The target was the DUF1902 domain-containing protein of Rodentibacter myodis.

Target sequence, possibly a single domain of that protein: MSVKNRLDRINPPYLVEVMYDVEDNVPSWIGTCDKLRLVTEGRTYEELQERVWEIAPEMHELQGYGKESDNIRISFIQTESHTEHQRLEM

Starting nanobody, numbered sequentially along its chain: QVQLVESGGGLVQPGGSLRLSCVDSRSDNEPAQMNWYRQAPGKERELVAALFSSGRKSYADSVKGRFTISRDNAKNTVYLQMRDLKPEDTAVYYCNLILSRSGSIIPWGQGTQVTVSS

Predicted complex (target, then binder):
Amino acid sequence: MSVKNRLDRINPPYLVEVMYDVEDNVPSWIGTCDKLRLVTEGRTYEELQERVWEIAPEMHELQGYGKESDNIRISFIQTESHTEHQRLEM
Amino acid sequence: QVQLVESGGGLVQPGGSLRLSCVDSRSDNEPAQMNWYRQAPGKERELVAALFSSGRKSYADSVKGRFTISRDNAKNTVYLQMRDLKPEDTAVYYCNLILSRSGSIIPWGQGTQVTVSS
């Protein structure tokens, strides 16, 4: 068992699902973490990640899971189908 | 000092409507994302709706098509219009803000009770 696998068992990361979406020709990256009751957006994937890191520690404390200063871990996950991938390349 | 005040809850029959209000008493115009949450007895607080600073809206699947989030900038108020209410919508409803420039969270207020019962 790797060190990373042990960390995931003892201190599991928050899973932030990332989705690229276009509404009324306005693109946006959306990040959602159900456990933190967190949803946010960014104009780029990098901006979204920065936004999540700004918000998540404070939500962690507000939800009662710990302190804002805790060394929380975050995994960003984007899932797409073959059809979705082909559409994004257009 | 920044405080958010939720109001507009009440007792309503199934199929009824309510409009919740979240009044932001801040005196600045910093763009913010506005969120509504709810917490039913014995359950965890869940995100119901979000209004991003971009104007984009996001809804939980359980309320999509029935709830509408909106903002009146002149009144510094965010609304949650709830239609076709169901007993499972019974909860205390809370709002919070996420400030766009800082990412700071303006925490929820005391909440407003919504009870859907025949």
């Amino acid at each position: 068992m790797s060190v990373k696998n042990r960390l995931d068992r003892i201190n599991p990361p928050y899973l932030v699902e990332v989705m690229y979406d276009v509404e009324d020709n306005v693109p946006s990256w959306i990040g959602t973490c159900d456990k933190l009751r967190l949803v946010t957006e960014g104009r780029t994937y990098e901006e979204l990640q920065e936004r999540v890191w700004e918000i998540a520690p404070e939500m962690h404390e507000l939800q009662g899971y710990g302190k804002e200063s805790d060394n929380i871990r975050i995994s960003f996950i984007q899932t797409e189908s073959h059809t979705e991938h082909q559409r994004l390349e257009m | 000092q920044v405080q958010l005040v939720e109001s507009g809850g009440g007792l309503v029959q199934p199929g009824g409507s309510l409009r919740l209000s979240c009044v932001d008493s801040r005196s600045d115009n910093e763009p913010a994302q506005m969120n509504w949450y709810r917490q039913a007895p014995g359950k965890e607080r869940e995100l119901v709706a979000a209004l991003f600073s971009s104007g984009r809206k996001s809804y939980a699947d359980s309320v999509k098509g029935r709830f509408t989030i909106s903002r009146d900038n002149a009144k510094n108020t965010v609304y949650l219009q709830m239609r076709d209410l169901k007993p499972e919508d019974t909860a205390v409803y809370y709002c919070n803000l996420i400030l766009s420039r800082s990412g700071s969270i303006i925490p929820w207020g005391q909440g407003t009770q919504v009870t859907v019962s025949s």

All structures and changes in binding described here were computed, not measured.

In the first step, when Phe52→Arg and Ser54→Tyr were introduced into the binder's CDR2, the predicted complex was weaker. Phe52 had rested on target Val39, Thr40 and Glu41, and Ser54 had hydrogen-bonded to that glutamate. The variant could not be placed reliably, but a charge on a partly nonpolar patch, or a bulky ring replacing a small hydroxyl, may have fitted poorly. The starting sequence remained the working design.

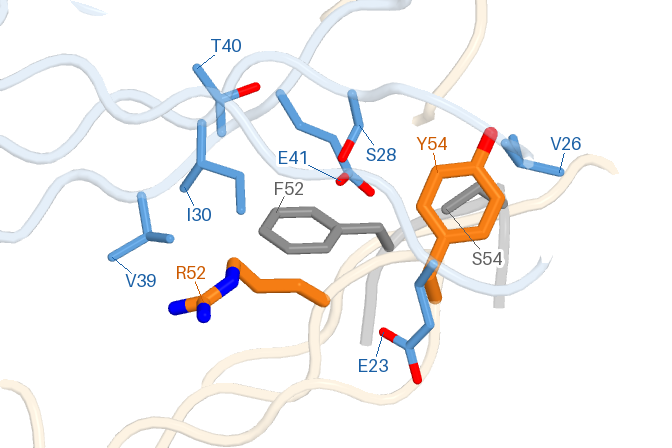
Phe52→Arg and Ser54→Tyr near target Val39, Thr40 and Glu41, with old side chains in gray, new ones in orange and target residues in blue. Each close-up shows one of several predicted models, with close polar atoms joined by dashes; the text follows the consensus of the predictions, so the two can differ.

Put simply, Asn35→Asp in CDR1, with Phe52→Tyr, Ser54→Tyr and Arg56→Leu in CDR2, was predicted to make the binder hold the target less tightly. No dependable pose emerged, and the set was dropped. Asn35 had only grazed target Val39, but Arg56 had formed salt bridges with target Asp21 and Glu23 and a hydrogen bond to the Val26 backbone. A leucine side chain can do neither.

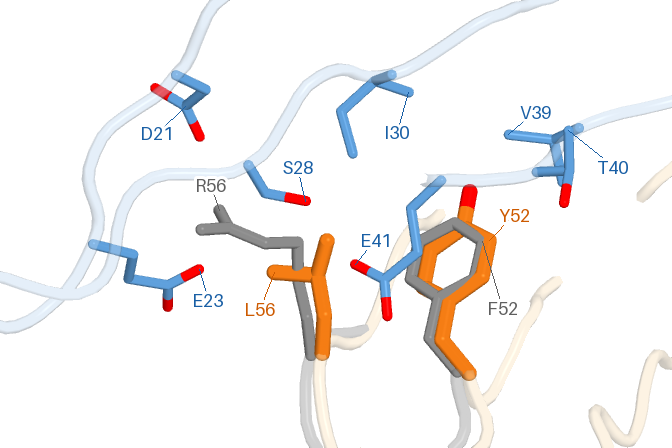
Arg56→Leu and Phe52→Tyr, overlaid on the earlier pose, near target Asp21, Glu23, Val39 and Glu41.

The CDR3 variant Ser102→Gly, assessed against the target, showed a predicted gain in affinity and became the working design. Serine and glycine alike only brushed target Arg51 and Glu54, so their contacts did not explain the gain. Glycine's backbone freedom may have helped the loop settle against the target helix.

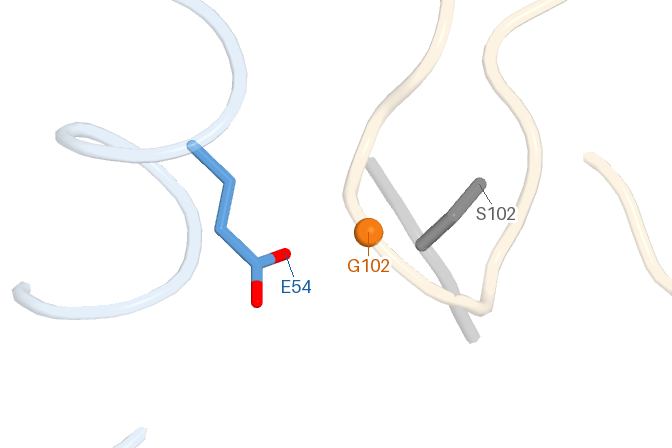
Ser102→Gly beside target Glu54.

The computed verdict on Glu30→Asp and Gln33→Glu in CDR1, with Ser104→Pro and Ile105→Val in CDR3, was reduced binding. Binder position 30 made no lasting contact either way, position 33 traded its hydrogen bond to the target Val39 backbone for one to Thr40, and Pro104 lost a faint contact with target Glu58. Val105 still lay against target Met59 and Leu62 but lacked isoleucine's packing and backbone bond with Glu58. The pose moved, and although new contacts formed, framework Glu44 and Arg45 let go of target Arg37. The mutations were discarded.

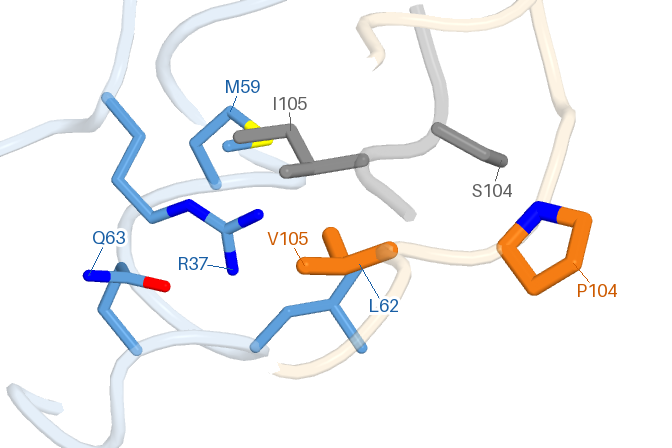
Ile105→Val and Ser104→Pro near target Met59 and Leu62, with the old binder overlaid on the new pose.

When Lys57→Thr and Ser58→Asn in CDR2 were combined with Ser104→Pro and Ile105→Val, the modelled complex was weaker. Binder positions 57, 58 and 104 stayed at or beyond the margins of the interface, whereas Val105 lost all steady contact with the target. New contacts from the binder's Gln33 and Trp108 apparently did not compensate. The shorter valine, or the rigid proline before it, may have loosened the loop's hold on the helix, and the set was not kept.

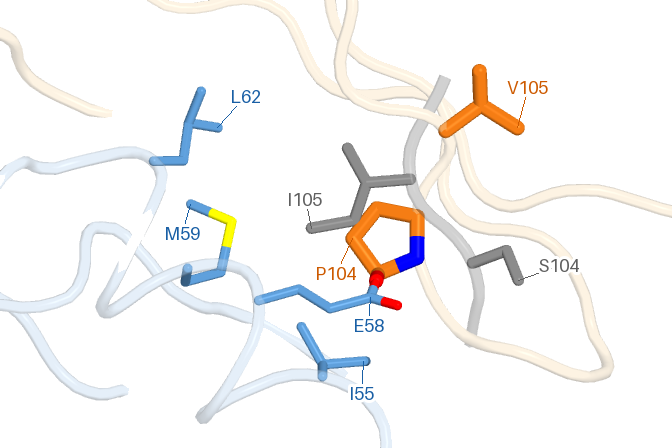
Ile105→Val and Ser104→Pro beside target Ile55, Glu58, Met59 and Leu62.

Ala50→Pro in CDR2 and Gly103→Glu in CDR3 were predicted to make the binder stick less tightly. The variant had no trustworthy pose and was set aside. Ala50 had lightly touched target Val39, and Gly103 had skimmed target Arg51, Glu54, Ile55 and Glu58. Proline could have distorted the binder's strand, while glutamate would have brought bulk and negative charge close to acidic target residues.

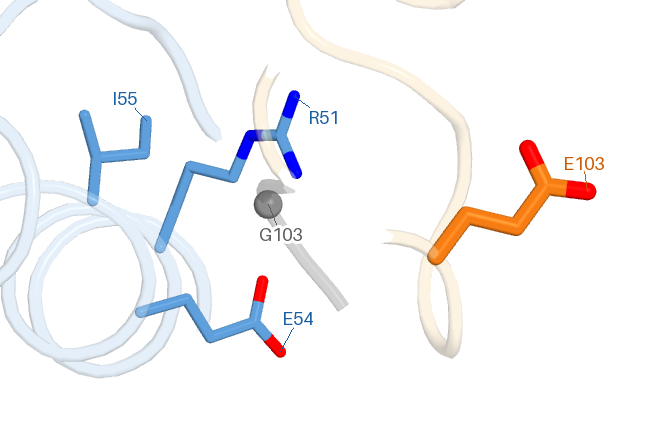
Gly103→Glu, overlaid on the earlier pose, near target Arg51, Glu54 and Ile55.

The variant carrying Glu30→Asp and Met34→Thr in CDR1, with Gly102→Ser and Ser104→Thr in CDR3, showed a predicted loss in affinity. The CDR1 positions had no stable target contact before or after, and the CDR3 positions remained marginal, near target Glu54 and Glu58. The contacts therefore explained little, although the set did undo the earlier glycine mutation. The working design kept Gly102.

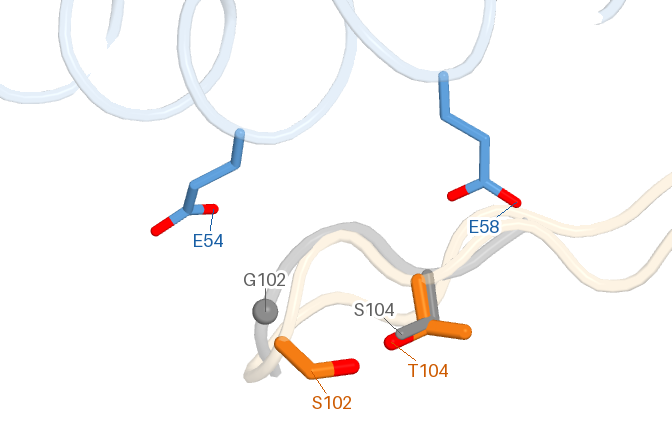
Gly102→Ser and Ser104→Thr near target Glu54 and Glu58.

For Gln33→Asn alone, the computed verdict was greatly reduced binding, and the variant was rejected. This CDR1 glutamine had hydrogen-bonded to the backbone of target Val39. Asparagine carries the same amide on a side chain one carbon shorter and may have fallen short in these surroundings, though no reliable pose was available to confirm it.

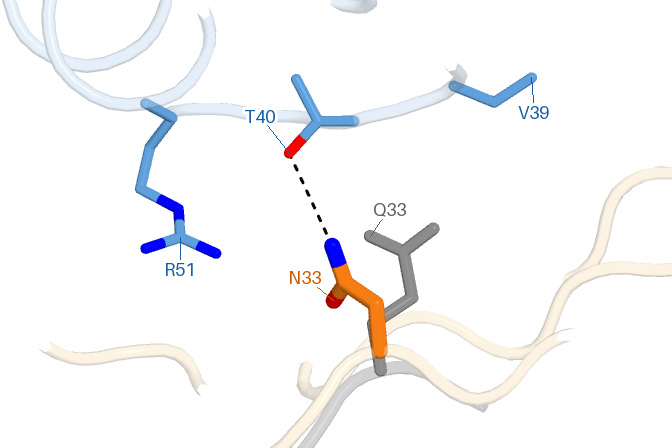
Gln33→Asn near target Val39, Thr40 and Arg51.

When Phe52→Ile and Ser58→Glu entered CDR2 alongside Gly102→Asn and Ile105→Arg in CDR3, the predicted complex was weaker. Ile52 retained only target Glu41 from the patch that phenylalanine had covered, and binder position 58 stayed peripheral. Asn102 gained a backbone hydrogen bond to target Glu54. Arg105 formed a salt bridge with target Glu68 but left Met59 and Leu62. The binder shifted, gaining some bonds and losing others, including that of Ser54 to target Glu41. The new polar contacts seemed a poor exchange for nonpolar packing, and the set was dropped.

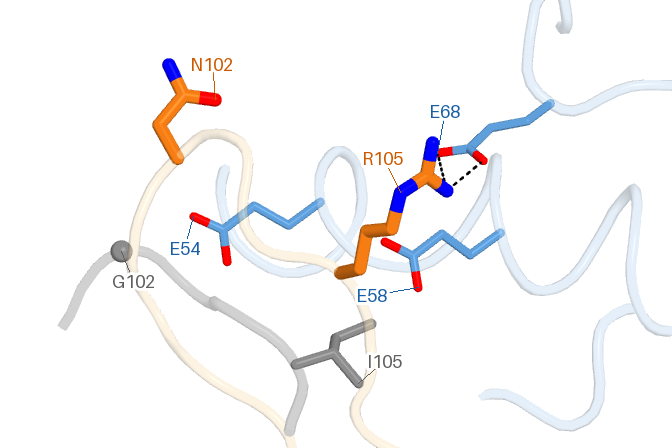
Ile105→Arg and Gly102→Asn near target Glu54, Glu58 and Glu68, with the old binder overlaid on the new pose.

Put simply, Ser54→Glu and Arg56→Val in CDR2, with Leu99→Arg and Ser100→Tyr in CDR3, were predicted to make the binder stick far less tightly. The variant found no credible pose and was discarded. Glu54 would have faced the like charge of target Glu41, and Val56 could not have reproduced arginine's salt bridges. The binder's Leu99 and Ser100 had bonded through their backbones to target Arg51, which a nearby arginine might have repelled.

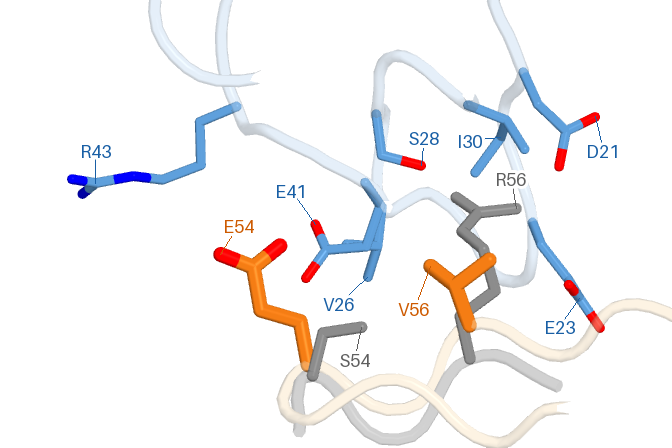
Arg56→Val and Ser54→Glu near target Asp21, Glu23 and Glu41.

The CDR3 variant Gly103→Phe showed a predicted loss in affinity and was not retained. The ring lay against target Arg51 and Glu54, which glycine had scarcely reached, and several contacts appeared elsewhere. However, the binder's Leu99 and Ser100 lost their backbone hydrogen bonds to Arg51. As with glutamate here, a large side chain may have prevented the loop from lying close to the helix.

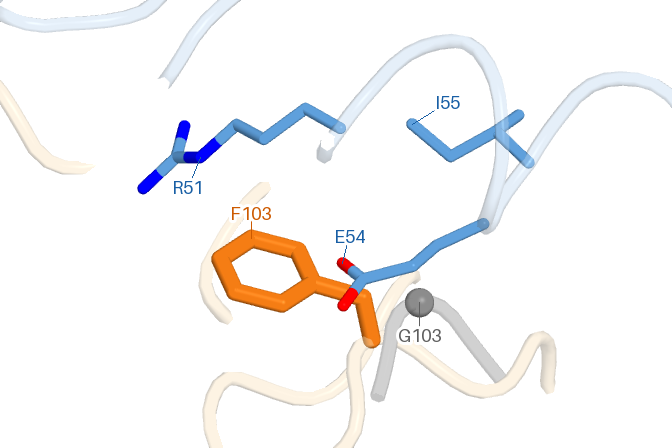
Gly103→Phe against target Arg51, Glu54 and Ile55.

The computed verdict on Gln33→Asn in CDR1, Phe52→Leu and Arg56→His in CDR2, and Ser100→Asp in CDR3 was improved binding, and all four entered the working design. Asn33 bonded to target Thr40 in place of Val39, and Leu52 kept the old packing while also reaching target Ile30. His56 gave up the salt bridges but hydrogen-bonded to the backbones of target Asp21, Glu23 and Val26 and to the Asp21 side chain. Asp100 kept the backbone bond to target Arg51, whose charge it may have complemented.

Elsewhere, the binder's Ser53 and Ser54 gained backbone bonds to target Glu41, while Ile105 lost its bond to target Glu58. More compact side chains may have let CDR2 sit closer, but no single mutation could be credited. Gln33→Asn, so unfavorable alone, evidently depended on its context.

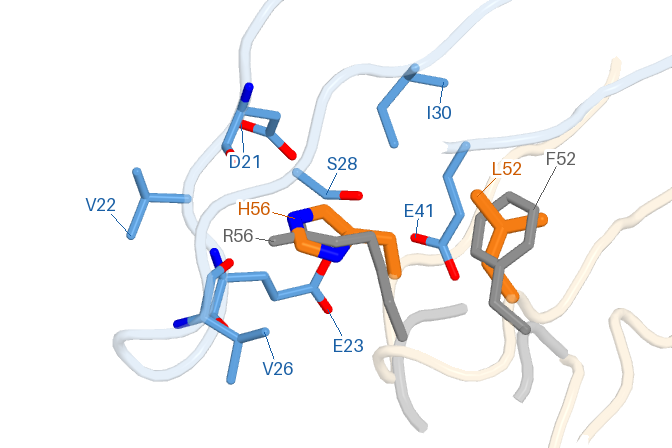
Arg56→His and Phe52→Leu near target Asp21, Glu23, Val26, Ile30 and Glu41.

When Leu52→Val, Ser54→Arg and Gly55→Pro were introduced into CDR2 with Asp100→Val in CDR3, the predicted complex was much weaker. Its pose was uncertain, and the set was rejected. Valine may have been too short for the patch under Leu52, while arginine and proline could have deformed the turn that held target Glu41 and grazed Glu23. Val100 also removed a negative charge near target Arg51.

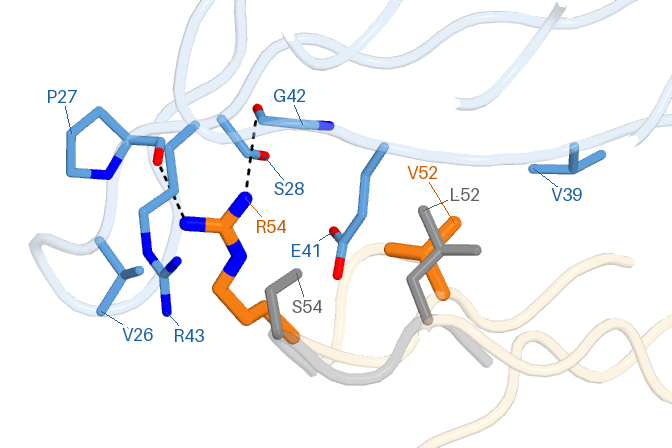
Ser54→Arg and Leu52→Val near target Val39, Glu41 and Arg43.

Ala32→Ser in CDR1 and Ser58→Phe in CDR2 were predicted to make the binder stick more tightly, and both were carried forward. Alanine had made no steady contact, whereas the Ser32 hydroxyl hydrogen-bonded to target Arg51. Phe58 rested on target Val39, as serine had, but offered a larger nonpolar face, and framework Leu47 left that valine. The binder's Asn33 also gained a bond to the Val39 backbone, and Ile105 recovered its bond to target Glu58. Either mutation could have driven the gain.

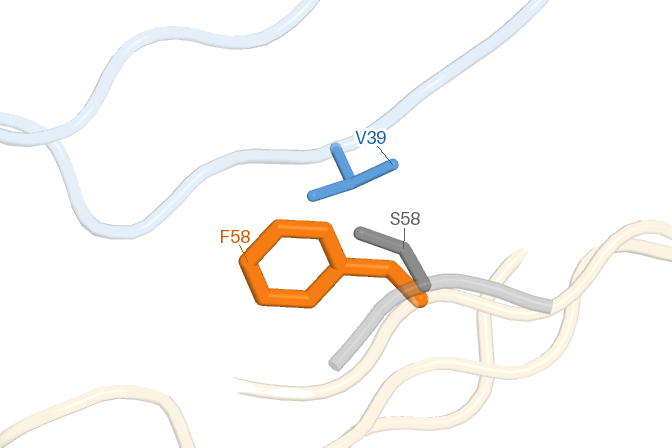
Ser58→Phe against target Val39.

The CDR1 variant Glu30→Asp showed essentially no change in predicted affinity. Neither residue engaged the target steadily, so shortening the side chain while keeping its charge presumably mattered little. The working design retained Glu30.

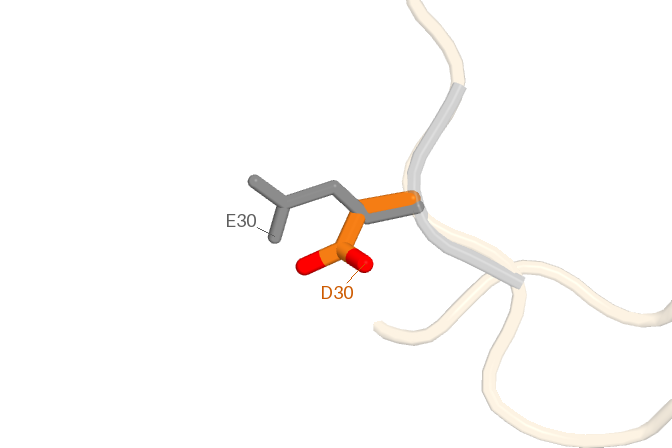
Glu30→Asp, with no target residue close enough to be drawn.

The computed verdict on Pro107→Ala in CDR3 was reduced binding, and proline was kept. It had only brushed target Leu62, and alanine made no lasting contact. The binder's Tyr37 and Glu44 gained contacts with target Met59 and Tyr65, but Ser32, Asn33 and Arg45 lost bonds to target Arg51, Val39 and Arg37, respectively. Such distant effects suggested that the proline ring helped to set the loop's shape.

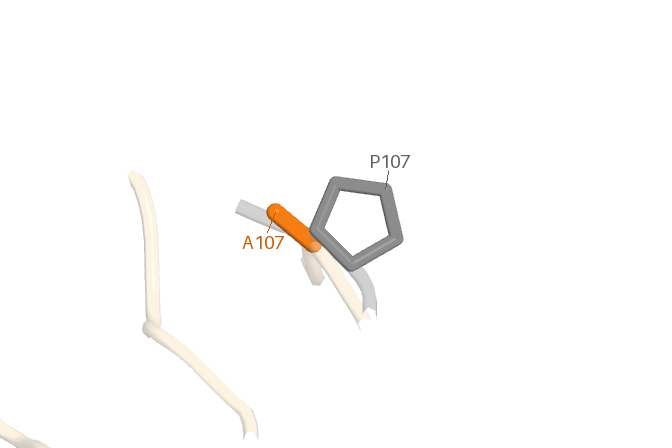
Pro107→Ala, with the old binder overlaid on the new pose and no target residue close enough to be drawn.

When Pro107→Glu was introduced, the modelled complex was weaker, and the mutation was discarded. Glutamate likewise made no steady contact, and the same hydrogen bonds were lost, with framework Arg45 bonding to target Gln63 instead. Such similar results from dissimilar replacements pointed to the missing proline as the likely cause.

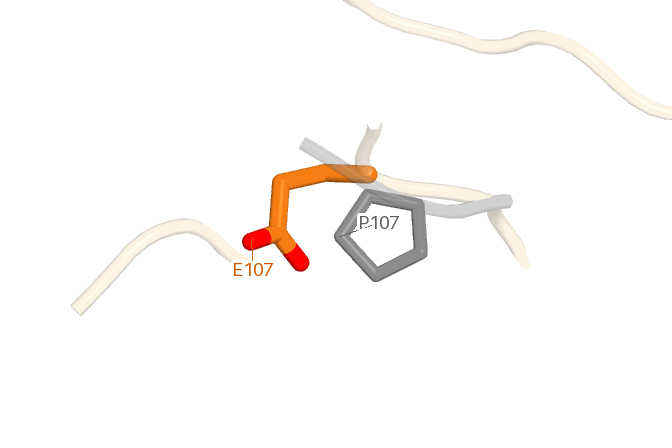
Pro107→Glu, with the old binder overlaid on the new pose and no target residue near enough to show.

The best design overall carried Ala32→Ser, Gln33→Asn, Phe52→Leu, Arg56→His, Ser58→Phe, Ser100→Asp and Ser102→Gly. It had a confidently modelled interface and was predicted to bind far better than the starting nanobody.

Its sequence was: QVQLVESGGGLVQPGGSLRLSCVDSRSDNEPSNMNWYRQAPGKERELVAALLSSGHKFYADSVKGRFTISRDNAKNTVYLQMRDLKPEDTAVYYCNLILDRGGSIIPWGQGTQVTVSS

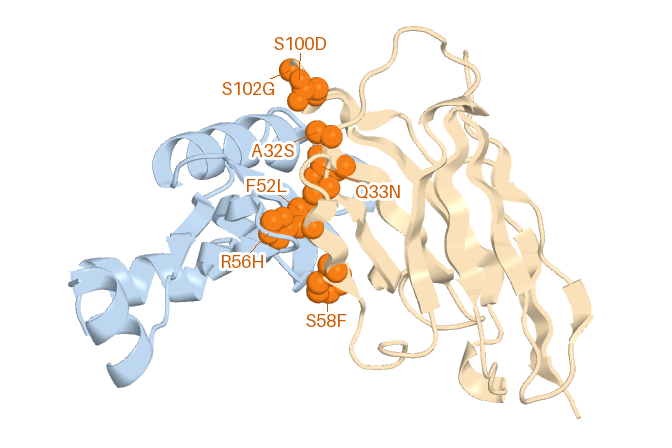
The whole final complex, with the target in pale blue, the binder in pale orange and side chains differing from the start as orange spheres.

Against the target's strands, the predictions favored nonpolar packing surrounded by compact hydrogen-bonding residues. The binder's Leu52 and Phe58 covered target Val39, Asn33 bonded to target Val39 and Thr40, Ser53 and Ser54 held target Glu41, and His56 fitted among target Asp21, Glu23, Val26 and Ile30. Framework Tyr37, Glu44, Arg45 and Leu47 gathered around target Arg37, with Glu44 supplying the opposite charge.

Against the helical surface, they favored hydrophobic side chains at binder positions 98, 105 and 108, which met target Ile55, Met59 and Leu62. Target Arg51 was held by the Ser32 hydroxyl and the backbones of Leu99 and Asp100, in a binder whose CDR3 did best with glycines at 102 and 103 and proline at 107.

The predictions disfavored bulk at binder position 103 and replacement of Pro107. Less certainly, because these mutations came only in groups, they disfavored large or charged residues at 54, aliphatic residues at 56, and valine or arginine at 105. Added contacts tended not to help when they came at the expense of the hydrogen bonds to target Arg37, Glu41 and Arg51.